Changing a nanobody against a flagellar operon protein

The starting design is a 125-residue nanobody modelled against a flagellar operon protein from Bacteriovoracales. Every structure and binding outcome here is computed, not measured.

The target, possibly one domain of the full protein: MERVTHQLTISKHAKKRLLERQIHFSENDYSRLNEAAHKLKLKGVKESLVITDDAAFILDIDRYCLITAVNKDELSDNIFTKIDATMIL

The starting binder: EVQLVESGGGVVQPGGSLRLSCAASGFSIKDYFMSWVRQAPGKGPEWVSSIIHILNRTLYADSVKGRFTISRDNSKNTLYLQMNSLRPEDTALYYCARDNVLFNGSRGPLYFDHSSQGTLVTVSS

Structure prediction before any mutation:
Amino acid sequence: MERVTHQLTISKHAKKRLLERQIHFSENDYSRLNEAAHKLKLKGVKESLVITDDAAFILDIDRYCLITAVNKDELSDNIFTKIDATMIL
Amino acid sequence: EVQLVESGGGVVQPGGSLRLSCAASGFSIKDYFMSWVRQAPGKGPEWVSSIIHILNRTLYADSVKGRFTISRDNSKNTLYLQMNSLRPEDTALYYCARDNVLFNGSRGPLYFDHSSQGTLVTVSS
Repeated sequence: MERVTHQLTISKHAKKRLLERQIHFSENDYSRLNEAAHKLKLKGVKESLVITDDAAFILDIDRYCLITAVNKDELSDNIFTKIDATMIL
Repeated sequence: EVQLVESGGGVVQPGGSLRLSCAASGFSIKDYFMSWVRQAPGKGPEWVSSIIHILNRTLYADSVKGRFTISRDNSKNTLYLQMNSLRPEDTALYYCARDNVLFNGSRGPLYFDHSSQGTLVTVSS
């Protein structure tokens, strides 16, 4: 069995939102999200909300892409109708 | 050690009410998705309801909407399910469960990292 390690890509939009909302995003945060994306892929998830202590992130699991980052208090119902799962880190 | 201990099951007539409790230890329920699942005799498990504390959201299966209410008391680390207007088809073993991943709607897997043993609810004349 071969294991392929994919690396999470951070979209231009997500980079902009991280700066605008002053969300600290360390290499450790990136590593945690990358591991979360791998777990979610194994569970058959296509698009997920991932929640940390600091923020909420929307990941495209099929493409291994961080799509955006938002304040947890600003999540809307539209996000939940468009995602397959939610994960808490 | 993570433990979930449920109570409140019993026999009730159609139209009646019951309140289930699930006391958690070894973790804080506010940090997880907490769910109620039921399994009717001879059938597979059916997701009933989930509460997402960090998002202040509750979710229900269509079969129980308007009749069941999930809630929590974080100070007692306890999850509740208020079941009103009970019907014979609500007869099942009810158990609570936790996980850090919750699938959208009623489609989600019935795999959880921890589950209680279950309490029997029988709705019968």

Numbering runs sequentially along each chain, not by an antibody scheme. Binder N100, L102 and N104 lie along the target, pairing backbone to backbone with its I88, T86 and D84. Between them, binder V101 and F103 lean on the region around target K43. Binder F33, I54 and L55 cover mostly hydrophobic surface, and binder R57 forms a salt bridge with target D77. Each design is made from the best so far, the parent sequence, and all changes are in the binder.

Q: Binder L102 shares a backbone hydrogen bond with target T86. If you try L to V at position 102, what do you anticipate for binding?

A: A predicted improvement, and the change is kept. The backbone bond persists and binder D99 gains a salt bridge with target K39, though binder L55 leaves target I51. Valine favors an extended backbone, which may steady the pairing.

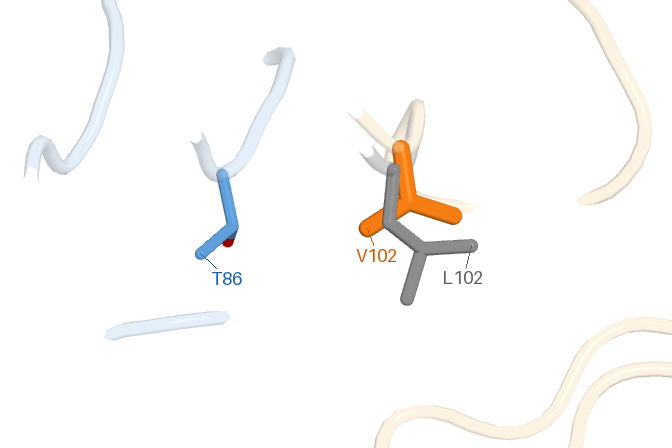
L to V at position 102, with the old side chain gray, the new one orange and target T86 blue. Only one of the repeated predictions is pictured each time, with dashes for its possible hydrogen bonds; the text follows the consensus of the predictions, so the two can differ.

Q: Binder N104 hydrogen-bonds to the backbone of target F80, I83 and D84. With N to H at position 104, which binds more tightly, this design or the parent sequence?

A: This design, by prediction, so it becomes the parent sequence. Histidine keeps those bonds, adds bonds to target T86 and nestles against target I83 and A85. Its ring probably fills the site better while still offering polar nitrogens.

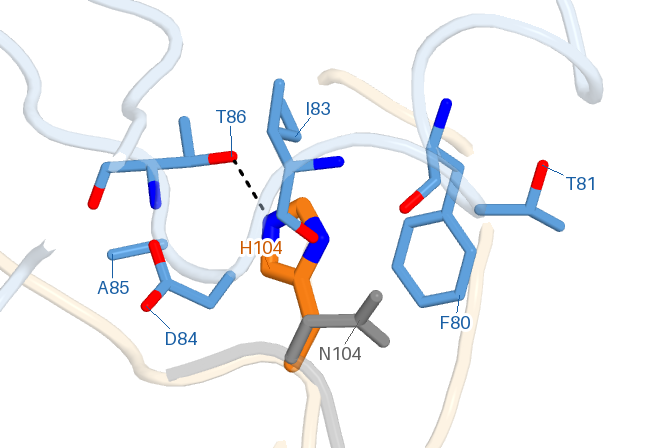
N to H at position 104, among target F80, I83, D84, A85 and T86.

Q: Take R to N at position 57, L to W at 59, V to I at 101 and H to N at 104. The old residues meet, respectively, target D77 and F80; F80; K39, L40, K43 and M87; and the stretch from F80 to T86. How does engagement change?

A: It is predicted to weaken greatly. Binder W59 and I101 keep their partners, but the salt bridge to target D77 and position 104's bonds to target I83 and T86 disappear. Either loss could contribute.

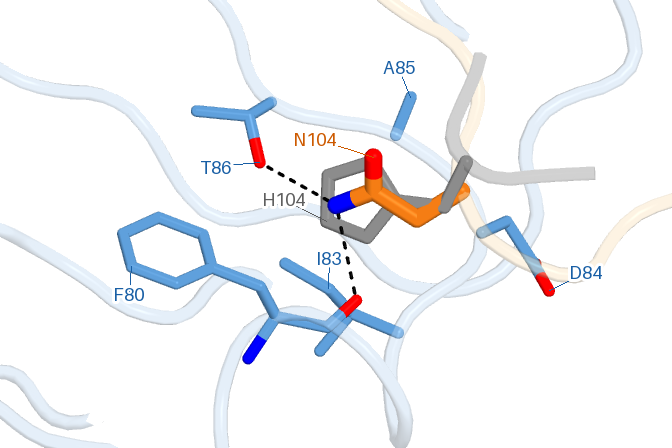
H to N at position 104, with target F80, I83, D84 and T86.

Q: Binder R57 pairs with target D77, L59 touches target F80, N100 bonds to target K39 and I88, and V101 sits against target L40 and its neighbors. What do you expect from R to K at position 57, L to I at 59, N to T at 100 and V to Y at 101?

A: A steep decline in predicted binding. Positions 57 and 59 hold their contacts, but T100 retains only backbone pairing and Y101 loses target K39 and L40, making these the likelier causes.

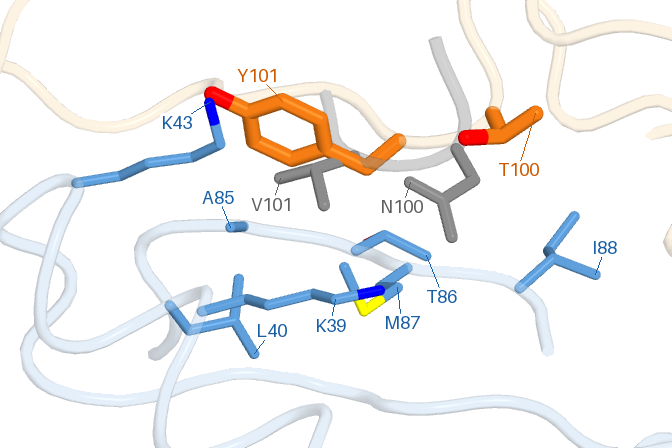
V to Y at position 101 and N to T at 100, with target K39, L40, K43, M87 and I88.

Q: Binder Y111 only grazes target K43. Does Y to D at position 111 bind more tightly than the parent sequence?

A: They look equivalent in prediction, so the parent sequence stays. Aspartate gains a salt bridge and a backbone hydrogen bond with target K43, perhaps offset by the cost of shedding water.

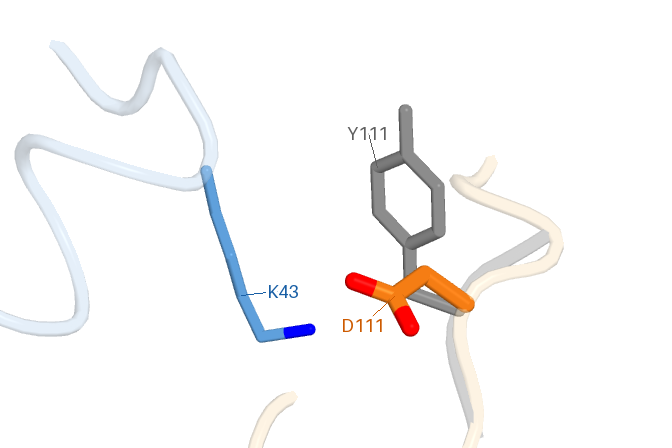
Y to D at position 111, beside target K43.

Q: Binder H53 scarcely reaches target I88. How does H to W at position 53 affect engagement?

A: Computed engagement is about the same, and the change is set aside. The larger ring rests on target I88, apparently to little benefit.

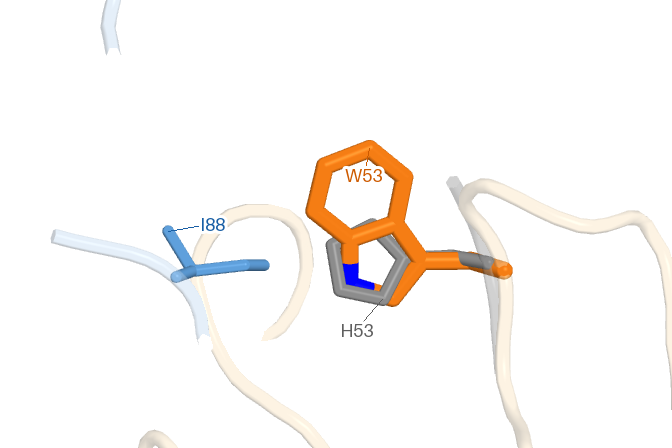
H to W at position 53, beside target I88.

Q: Binder I54 touches target I51, R57 and D99 form salt bridges with target D77 and K43, and F103 covers target K43 and V45. What follows from I to D at position 54, R to P at 57, D to S at 99 and F to L at 103?

A: A large predicted decline. The binder shifts, those salt bridges vanish, D54 has no stable partner and L103 makes only glancing contact. Losing charge pairing and hydrophobic cover together is the likely cost.

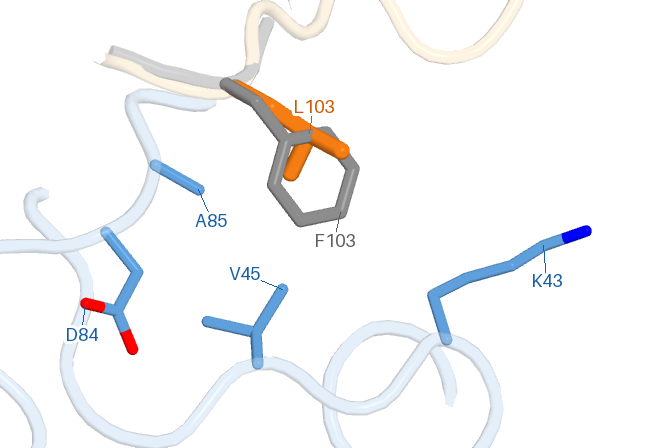
F to L at position 103, with target K43, V45, D84 and A85.

Q: Binder V102 pairs with the backbone of target T86. After V to W at position 102, which sequence binds more tightly?

A: The parent sequence, by a wide predicted margin. The backbone bond survives, but binder F33, I52 and L55 lose target M87, F80 and L75, respectively. The bulky ring may disturb how its neighbors settle.

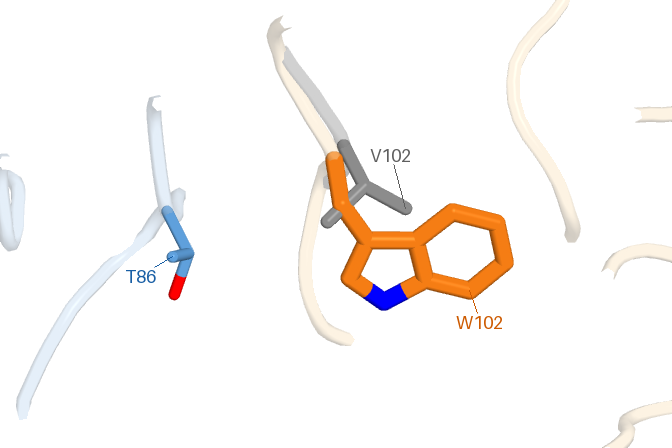
V to W at position 102, beside target T86.

Q: Binder R57 forms a salt bridge with target D77 and lies against target F80. What does R to K at position 57 do to engagement?

A: It leaves predicted engagement essentially unchanged, and arginine stays. Lysine makes the same contacts, suggesting that either long, positive side chain serves.

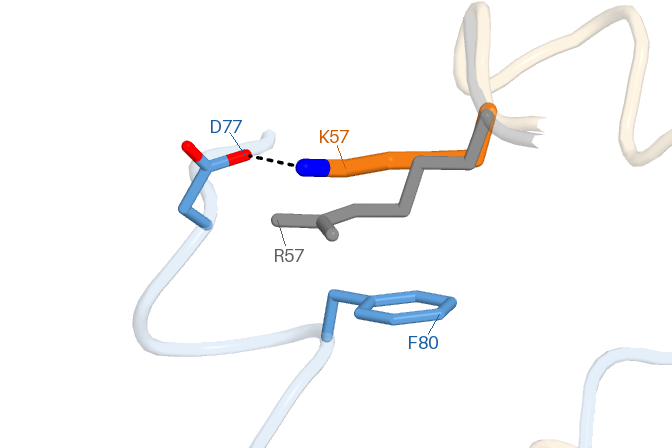
R to K at position 57, with target D77 and F80.

Q: Binder D31 brushes target I88, L59 touches target F80, F103 covers target K43 and V45, and H104 bonds to target F80, I83, D84 and T86. What do you anticipate from D to E at position 31, L to H at 59, F to M at 103 and H to E at 104?

A: Much weaker predicted binding. E31 and M103 keep similar contacts, but H59 loses its partner, E104 loses its bonds to target F80 and I83, and the salt bridge to target D77 breaks. Glutamate may also sit poorly beside the negative target D84.

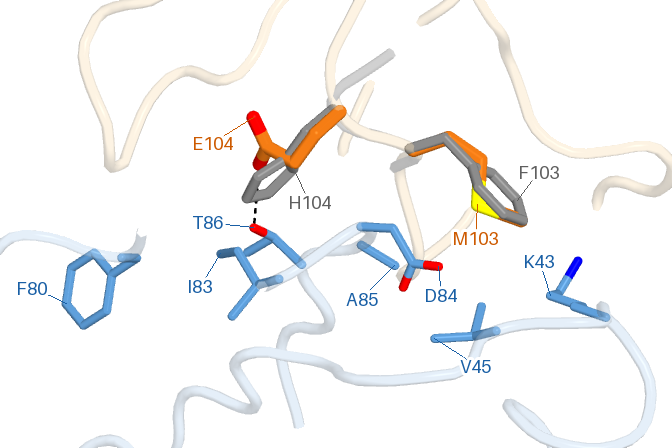
H to E at position 104 and F to M at 103, with target K43, V45, F80, D84 and T86.

Q: Binder I52 touches target F80, R57 pairs with target D77, N100 bonds to target K39 and I88, and P109 skims target K43. Does I to M at position 52, with R to Q at 57, N to P at 100 and P to E at 109, bind more or less tightly than the parent sequence?

A: Far less tightly, by prediction. The binder cannot be placed reliably, so no contacts explain this. One possibility is that proline, lacking an amide hydrogen, disrupts backbone pairing with target I88.

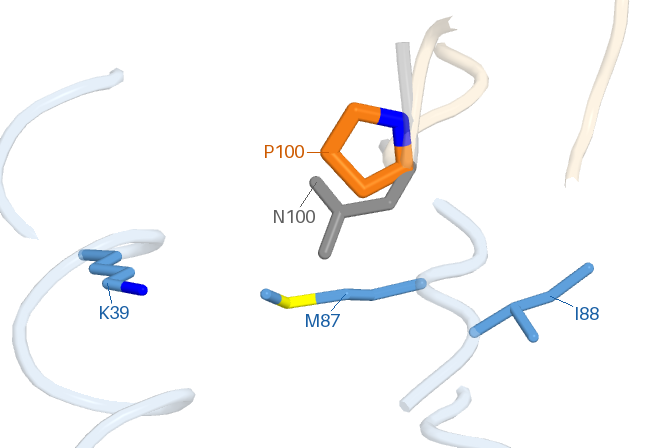
N to P at position 100, with target K39, M87 and I88.

Q: Binder F33 covers target T86, M87 and I88, V102 pairs with target T86, F103 covers target K43 and V45, and Y111 grazes target K43. How does engagement respond to F to Y at position 33, V to A at 102, F to Y at 103 and Y to L at 111?

A: Modelled engagement falls sharply. A102 keeps the backbone bond and L111 stays marginal, but Y33 loses target M87, Y103 loses target K43, and contact with target L75 and F80 thins. Looser packing overall is a plausible cause.

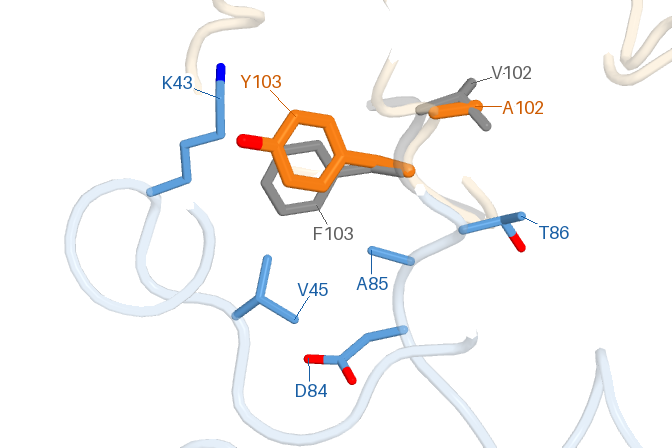
F to Y at position 103 and V to A at 102, with target K43, V45 and T86.

Q: Binder L55 touches target L49, L75 and F80, R57 pairs with target D77, N100 bonds to target K39 and I88, and V101 sits among target K39, L40, K43 and M87. What do you expect from L to V at position 55, R to L at 57, N to L at 100 and V to S at 101?

A: A large predicted decline, with no trustworthy placement from which to read contacts. Shrinking hydrophobic side chains while removing polar partners may leave too little to hold the binder.

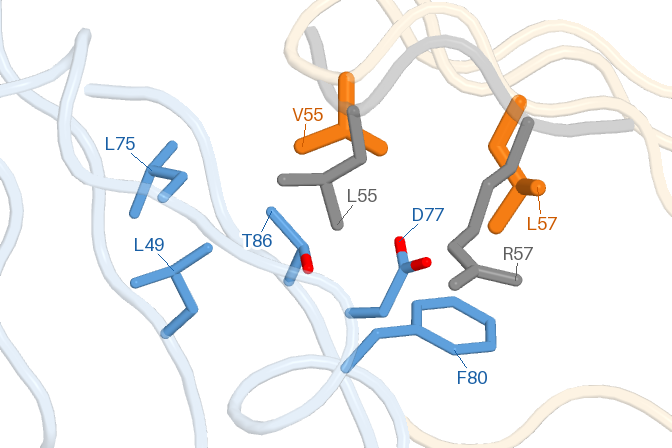
L to V at position 55 and R to L at 57, overlaid on the parent sequence's pose, with target L49, L75, D77 and F80.

Q: Binder F103 rests on target K43 and V45. Which binds more tightly, F to H at position 103 or the parent sequence?

A: Neither, by prediction, so the parent sequence stands. Histidine keeps target K43 and loses V45, suggesting that a strongly hydrophobic ring is dispensable here.

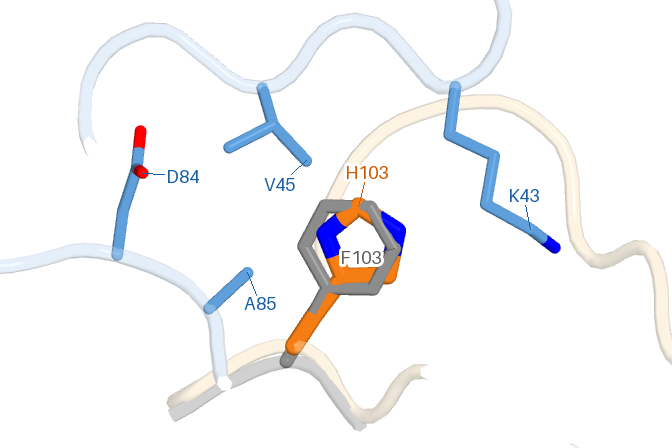
F to H at position 103, with target K43 and V45.

Q: Binder H104 hydrogen-bonds to target F80, I83, D84 and T86. How does H to I at position 104 alter engagement?

A: It greatly weakens predicted engagement. Isoleucine touches target I83, D84 and A85 and keeps the backbone pairing, but its side chain cannot hydrogen-bond, which probably matters. Binder R57 also loses its salt bridge.

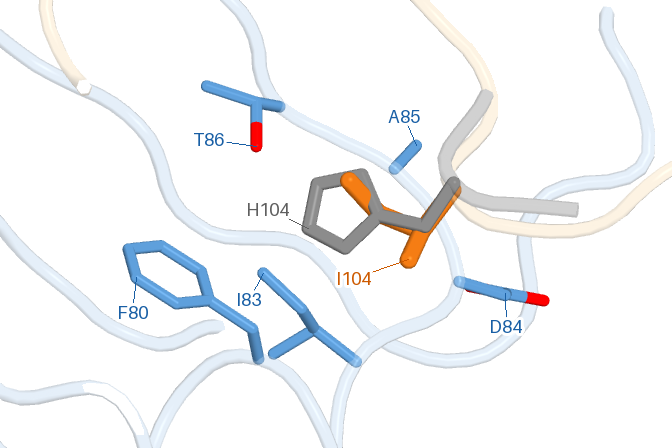
H to I at position 104, with target F80, I83, D84, A85 and T86.

Q: Binder N100 bonds to target K39 and I88 and touches target M87. What do you anticipate from N to L at position 100 alone?

A: A large drop in predicted binding. Only its backbone pairing with target I88 remains, and binder H104 loses bonds to the backbone of target I83 and T86. Asparagine's amide may help align the whole segment.

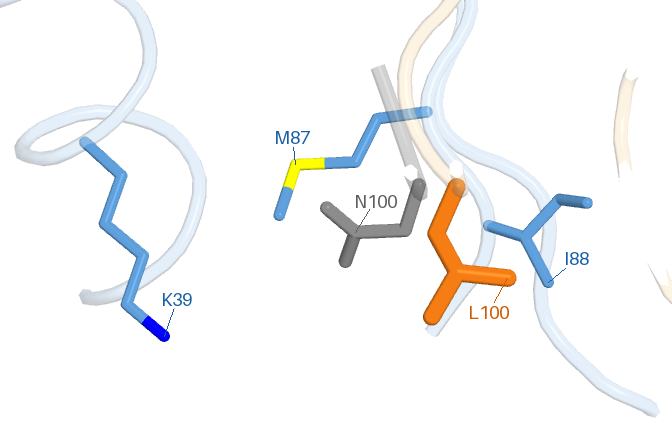
N to L at position 100, with target K39, M87 and I88.

Q: Binder H53 brushes target I88, F103 covers target K43 and V45, and binder T58 and R107 have no lasting contact with the target. With H to W at position 53, T to I at 58, F to K at 103 and R to G at 107, which sequence binds more tightly?

A: The new design, by prediction, and all four changes are kept. W53 rests on target I88, while K103 touches target V45 and hydrogen-bonds to the backbone of target K43. I58 and G107 still lack stable partners. Lysine's long chain and polar tip may suit this spot, but W53 alone made little difference and no single change can take the credit.

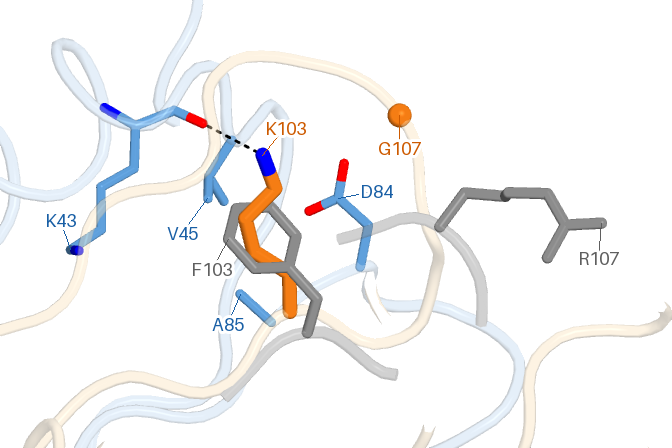
F to K at position 103 and R to G at 107, with target K43 and V45.

Q: Binder H104 now bonds to target I83, D84 and T86 and touches target F80 and A85. What does H to N at position 104 do to engagement?

A: Predicted engagement becomes far weaker. Asparagine bonds to the backbone of target F80, I83 and D84 but misses T86, again suggesting that histidine's reach and bulk matter.

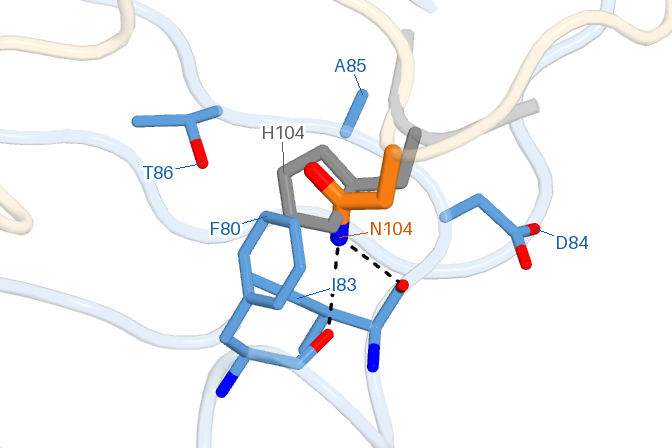
H to N at position 104, among target F80, I83, D84, A85 and T86.

The best design overall carries W53, I58, V102, K103, H104 and G107, and is predicted to bind far better than the start.

Its sequence: EVQLVESGGGVVQPGGSLRLSCAASGFSIKDYFMSWVRQAPGKGPEWVSSIIWILNRILYADSVKGRFTISRDNSKNTLYLQMNSLRPEDTALYYCARDNVVKHGSGGPLYFDHSSQGTLVTVSS

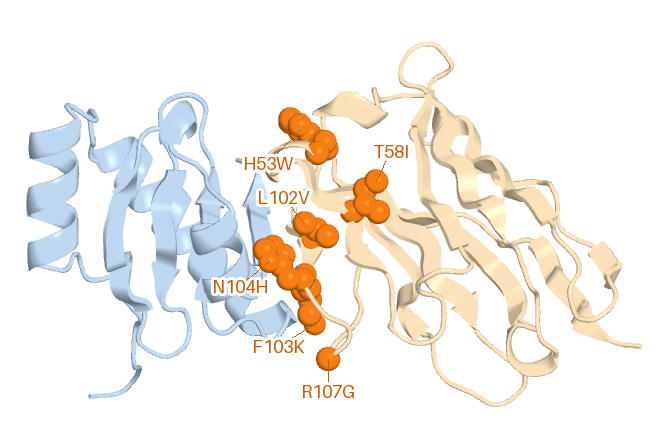
The final complex, with the target pale blue, the binder pale orange and side chains that differ from the start as orange spheres.

The predictions favor a binder whose positions 100, 102 and 104 pair with the backbone of target I88, T86 and D84. They prefer asparagine at 100, compact valine at 102 and histidine at 104, which combines packing with hydrogen bonding. Binder position 103 is more permissive, accepting phenylalanine, histidine or, alongside other changes, lysine.

Around that core, they favor arginine or lysine at binder position 57, facing target D77. Binder F33, I54, L55, L59 and V101 supply hydrophobic cover that seems worth keeping, though these were changed only in groups. Added contacts at binder 53 or 111 bring little alone. The clearest things to avoid are tryptophan's bulk at 102, leucine at 100, and isoleucine or asparagine at 104.